# Design review: a minibinder against a bacterial general stress protein

Target, a bacterial general stress protein: MTQLRKLQSISDFDQFVSEHPTFVICKHSTTCPISSAGFSAYTKYADETAVPTAYLLIQEARTLSNHIAEHYNVRHESPQVLYIQDGRAVWTTSHYDITSDALHTHVG

Starting minibinder: NEEEAIELLRRLRGLEPDEEERETFIRLLREYREALENGDEDDYEDAIQSLRHFLKRMRERRAARAAAQ

All structures and outcomes here came from computational predictions of the binding interface, and none was measured.

## 1. D46E

The predicted grip of the D46E variant on the target loosened sharply. Binder D46, in helix 3, had formed a salt bridge with target R62, hydrogen-bonded to target H76 and rested against target S78. With glutamate, the binder could not be placed reliably. Since the charge was unchanged, the extra side-chain length probably spoiled the fit.

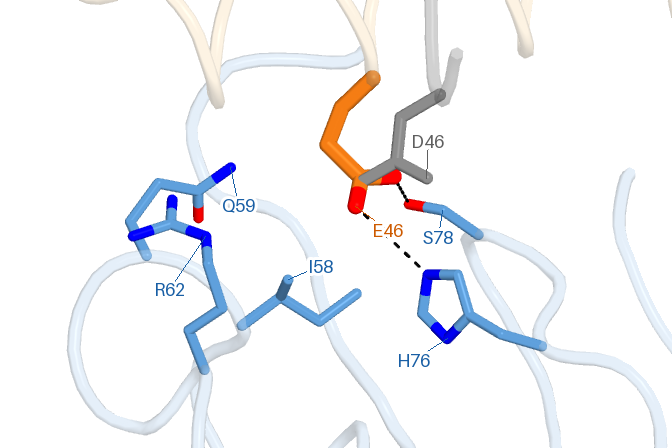
D46E beside target R62, H76 and S78, with the old side chain gray, the new one orange and target residues blue. Here and below, any dashes link polar atoms that lie close in one sampled model; a bond that most other predictions lack is treated as absent in the text.

## 2. F54L

Swapping in F54L left a much stronger predicted binder, which became the best design so far. In helix 3, phenylalanine had leaned on target Y96, which leucine only grazed. In helix 2, binder T24 gained contact with target P33, while binder L28 drew back from target P33 and I34. The smaller side chain may have let both helices settle more favorably.

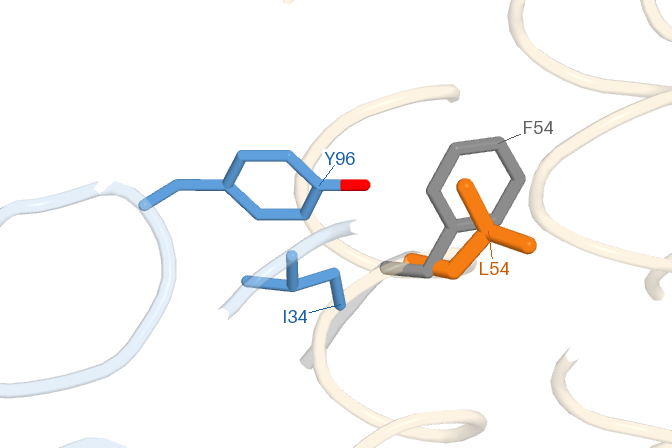
F54L beside target I34 and Y96.

## 3. E31I

Adding E31I made little difference to predicted binding, and it was not kept. The helix 2 glutamate had hydrogen-bonded to target T31 and the backbone of target C32. Isoleucine kept only the packing against target T31, suggesting that those bonds were dispensable.

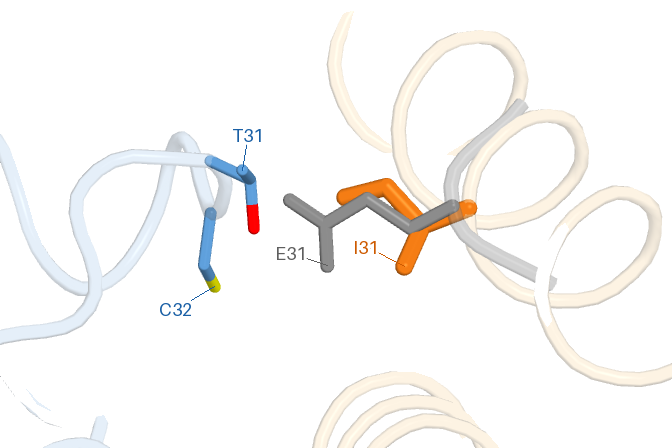
E31I beside target T31 and C32.

## 4. D46Q

The modelled grip of the D46Q variant was far looser than that of the best design so far, and no dependable bound arrangement emerged. Glutamine is longer than aspartate and uncharged, so it could not reproduce the salt bridge to target R62.

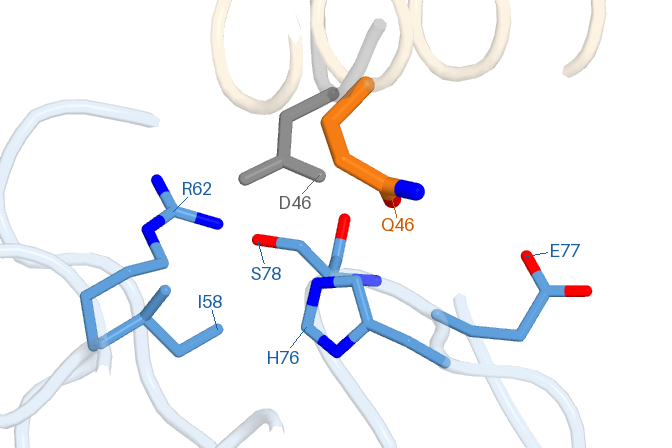
D46Q laid onto the earlier design's pose, near target R62, H76 and S78.

## 5. R57F

Swapping in R57F left an about equally good predicted binder, so arginine stayed. Both side chains lay against target Y96 from helix 3, and an aromatic ring apparently offered that tyrosine no better surface than arginine did.

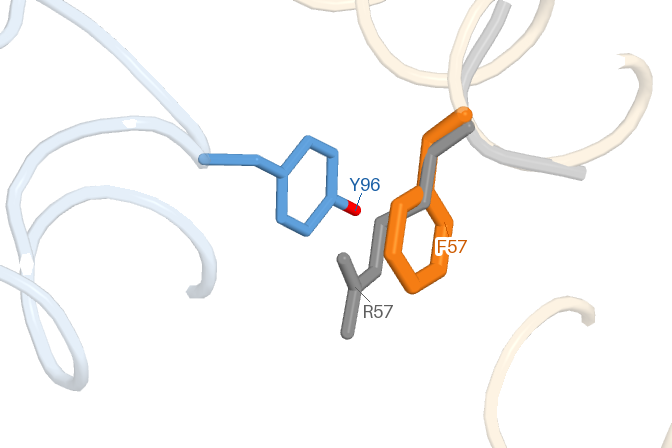
R57F beside target Y96.

## 6. H53Y

Adding H53Y weakened predicted binding. In helix 3, tyrosine gave up histidine's hydrogen bond to target H95 for one to the backbone of target Y96, and touched both residues. Binder T24 also lost its contact with target P33, so the larger ring may have disturbed the seating of helix 2.

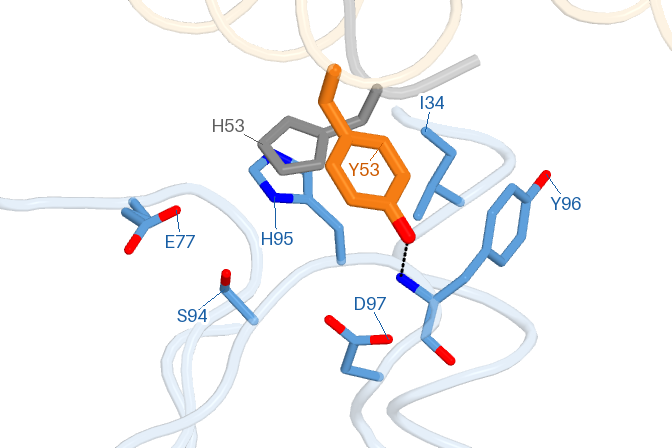
H53Y beside target H95, Y96 and D97.

## 7. D42E/H53A/R57H/E60R

The predicted grip of the D42E/H53A/R57H/E60R variant tightened, and all four helix 3 substitutions were carried forward. Binder E42 added a salt bridge to target R62 and a hydrogen bond to target N66. Binder R60 paired with target D97, where the like-charged glutamate had made no lasting contact.

Between them, binder A53 lost the hydrogen bond to target H95 but fitted against target H95 and Y96, and binder H57 maintained contact with that tyrosine. Binder E31 lost its hydrogen bond to target T31. Because the substitutions came together, none could be credited alone.

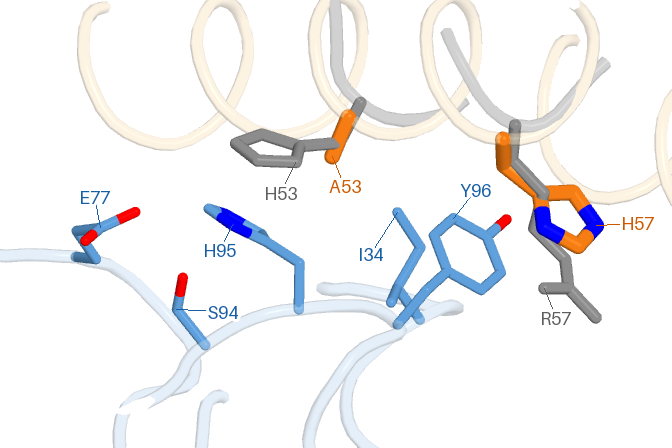
H53A and R57H beside target H95 and Y96.

## 8. R60K

Swapping in R60K left predicted binding about level with the best design so far, which kept arginine. Lysine did not sustain the salt bridge to target D97, while binder E31 regained its hydrogen bond to target T31. Either the bridge contributed little or the two changes offset each other.

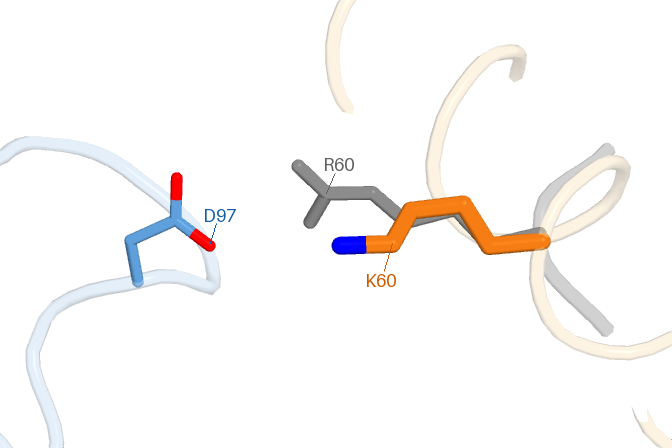
R60K near target D97.

## 9. D46Q

Adding D46Q, this time to the updated design, made predicted binding much weaker. Glutamine hydrogen-bonded to the backbone of target H76 and S78, but the salt bridges from binder positions 46 and 43 to target R62 disappeared. Binder E42 also lost its packing with target R62 and its bond to target N66. A new salt bridge between binder K56 and target D97 evidently could not compensate.

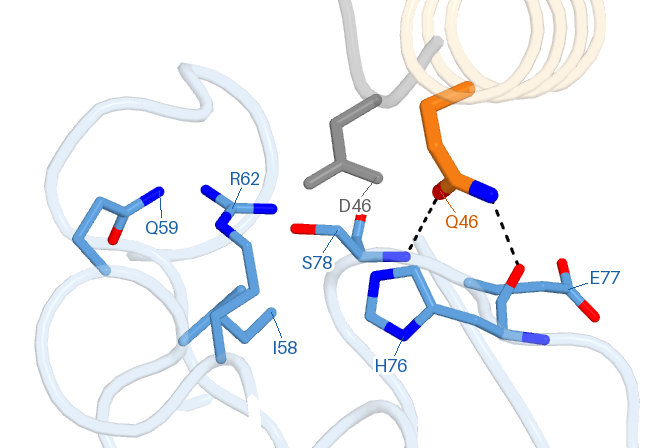
D46Q beside target R62, H76, E77 and S78.

## 10. E31D/E42D/D46S/L54F

The computed grip of the E31D/E42D/D46S/L54F variant loosened greatly, and its position on the target was uncertain. This candidate shortened two acidic side chains, removed the charge at binder position 46 and restored the bulky F54. Earlier candidates made the last two changes plausible causes, but their effects were not separated here.

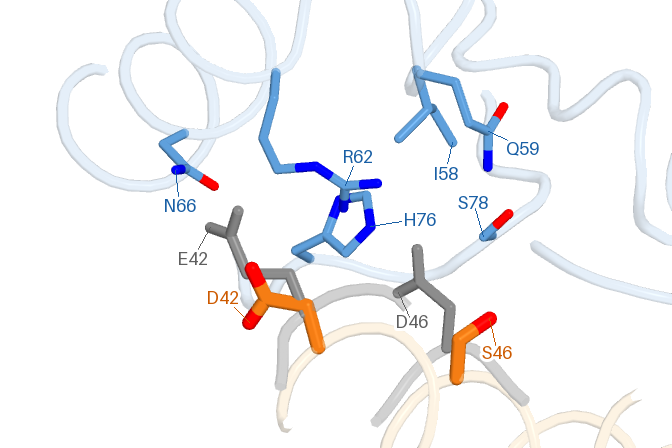
D46S and E42D with target R62, N66, H76 and S78.

## 11. E42M

Swapping in E42M left a weaker predicted binder. Methionine still lay along target R62, but formed neither the salt bridge to it nor the hydrogen bond to target N66. Nonpolar contact alone seemed a poor match for this positively charged spot.

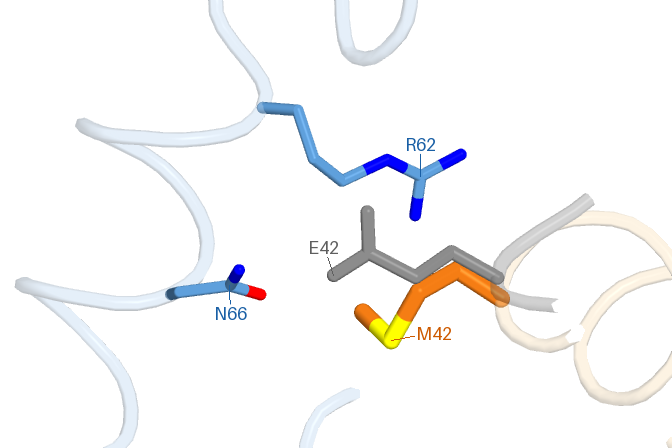
E42M beside target R62 and N66.

## 12. T24Y

Adding T24Y made modelled binding far weaker. The helix 2 threonine had nestled against target P33 and I34. Tyrosine met target C32 and I34 instead, and binder Q49 gained contact with target E77. The ring was probably too large to preserve the fit against the target's proline.

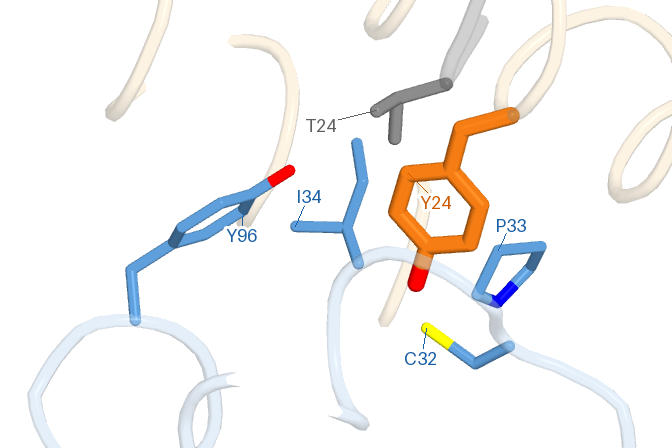
T24Y beside target C32, P33 and I34.

## 13. D46S

The predicted grip of the D46S variant loosened severely. Serine only brushed target S78 and lost the bonds to target R62 and H76, while binder E42 lost its packing against that arginine. Together with the glutamate and glutamine candidates, this suggested that the site needed both aspartate's charge and its length.

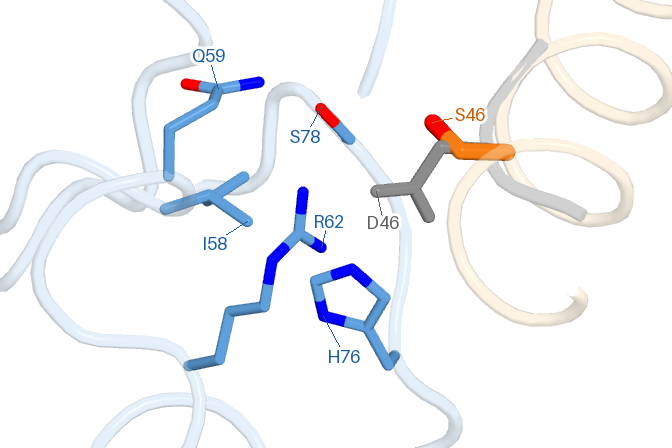
D46S beside target R62, H76 and S78.

## 14. E42D

Swapping in E42D left a binder of similar predicted strength, and glutamate stayed. Like methionine, aspartate touched target R62 without the salt bridge or the bond to target N66. Since only methionine carried a cost, a negative charge near the arginine probably mattered more than those particular bonds.

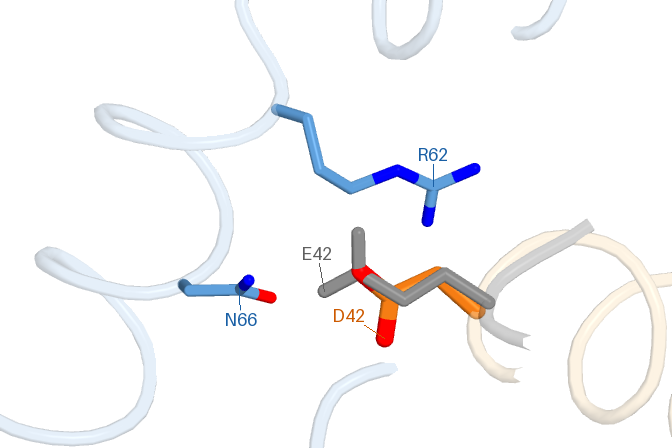
E42D beside target R62 and N66.

## 15. L28Y

Adding L28Y weakened predicted binding greatly. The helix 2 leucine had only skimmed target C32, P33 and I34. Tyrosine pressed against them and hydrogen-bonded to the backbone of target I34, while binder E31 regained its bond to target T31. These added contacts did not explain the loss, although crowding was a possibility.

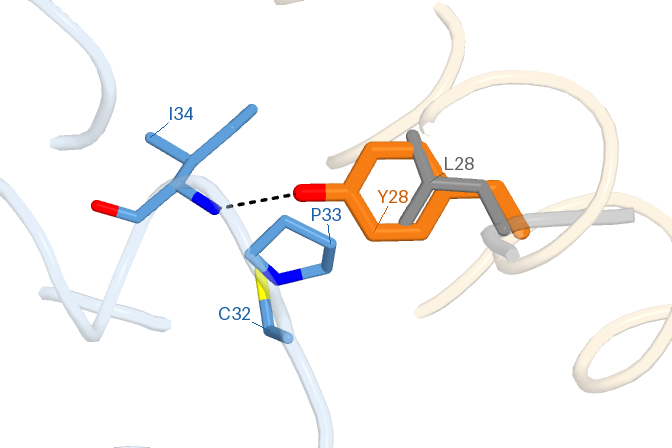
L28Y beside target C32, P33 and I34.

## 16. S50H

The predicted grip of the S50H variant tightened, making it the best design so far. The helix 3 serine had scarcely reached the target. Histidine packed against target C32 and S78 and hydrogen-bonded to both the side chain and backbone of the latter, apparently filling a gap between two target loops with a suitably polar ring. Binder L28 also gained contact with target C32, binder Q49 met target E77, and binder E31 bonded to target T31.

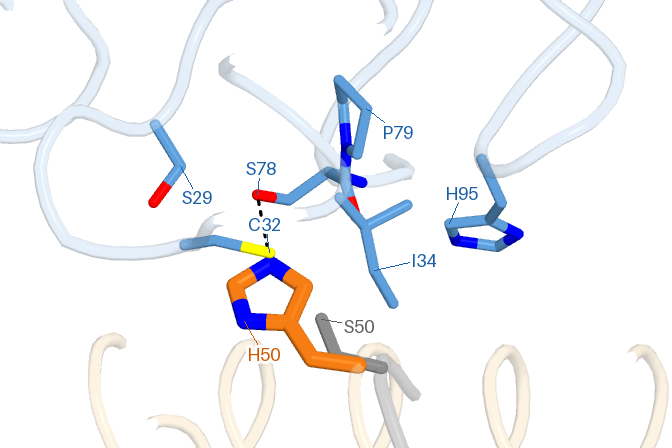
S50H among target C32, I34, S78 and H95.

## 17. H57Y

Swapping in H57Y left an about equally good predicted binder, and histidine was retained. Either ring rested on target Y96, in keeping with the tolerance this position had shown for R57F.

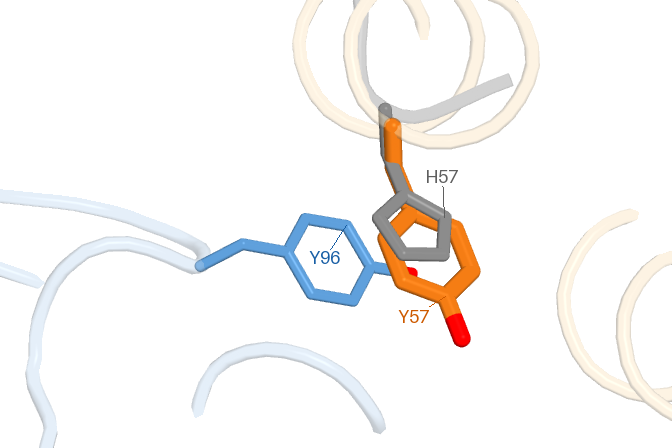
H57Y beside target Y96.

## 18. R27M/E42L/L54F/H57D

Adding R27M/E42L/L54F/H57D made computed binding far weaker. Binder M27 in helix 2 still met target P33, binder D57 still met target Y96, and binder F54 made only light contact. Binder L42 lost the polar bonds to target R62 and N66, binder L28 withdrew from target C32, and binder R52 came near the like-charged target R75. Earlier candidates pointed to E42L and L54F as likely contributors, but neither was isolated here.

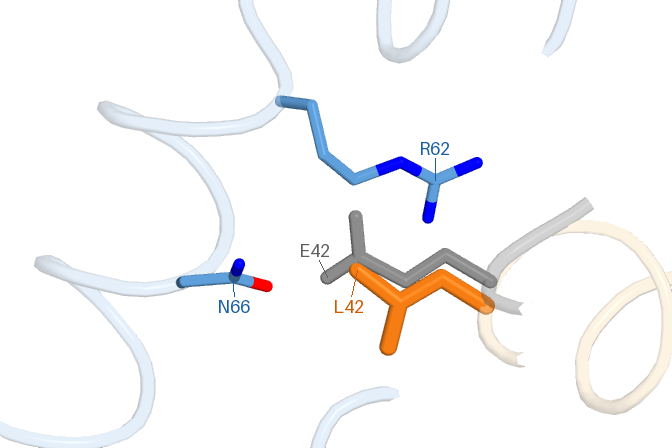
E42L beside target R62 and N66.

## 19. I6E/R27Q/E42D/I48V

The predicted grip of the I6E/R27Q/E42D/I48V variant neither tightened nor loosened appreciably, and the candidate was set aside. Binder positions 6 in helix 1 and 48 in helix 3 had no persistent target contact before or after. Binder Q27 preserved the contact with target P33, and binder D42 again gave up glutamate's bonds while keeping a negative charge beside target R62.

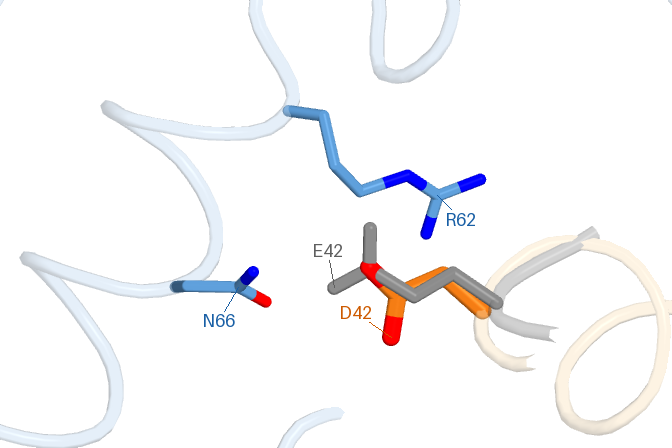
E42D beside target R62 and N66.

## What the predictions favored

Candidate 16 was the best overall. It carried D42E/S50H/H53A/F54L/R57H/E60R and was predicted to bind far better than the starting design.

Final sequence: NEEEAIELLRRLRGLEPDEEERETFIRLLREYREALENGDEEDYEDAIQHLRALLKHMRRRRAARAAAQ

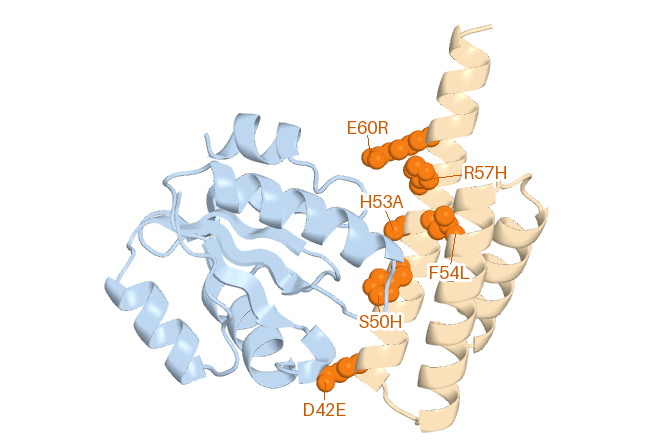
The final complex, with the target pale blue, the binder pale orange and side chains that differ from the start as orange spheres.

The predictions favored an acidic patch on binder helix 3 facing target R62. Binder D46 tolerated none of the replacements tried, whether longer or uncharged. Binder D43 also paired with that arginine, and position 42 accepted either acid but fared worse with methionine.

Further along the helix, they favored histidine at binder position 50, reaching target C32 and S78, and leucine over phenylalanine at 54. Against target H95 and Y96, binder position 53 accommodated alanine as part of a combined change, whereas tyrosine was unfavorable. Binder position 57 accepted arginine or several rings, and position 60 did about as well with lysine as with arginine.

On binder helix 2, the predictions favored keeping the modestly sized T24 and L28 beside target C32, P33 and I34, and avoiding tyrosine at either position. Binder positions 27 and 31 were more permissive. Extra contacts alone did not ensure tighter predicted binding, which appeared to depend more on matching charge around target R62 and side-chain size to the available space.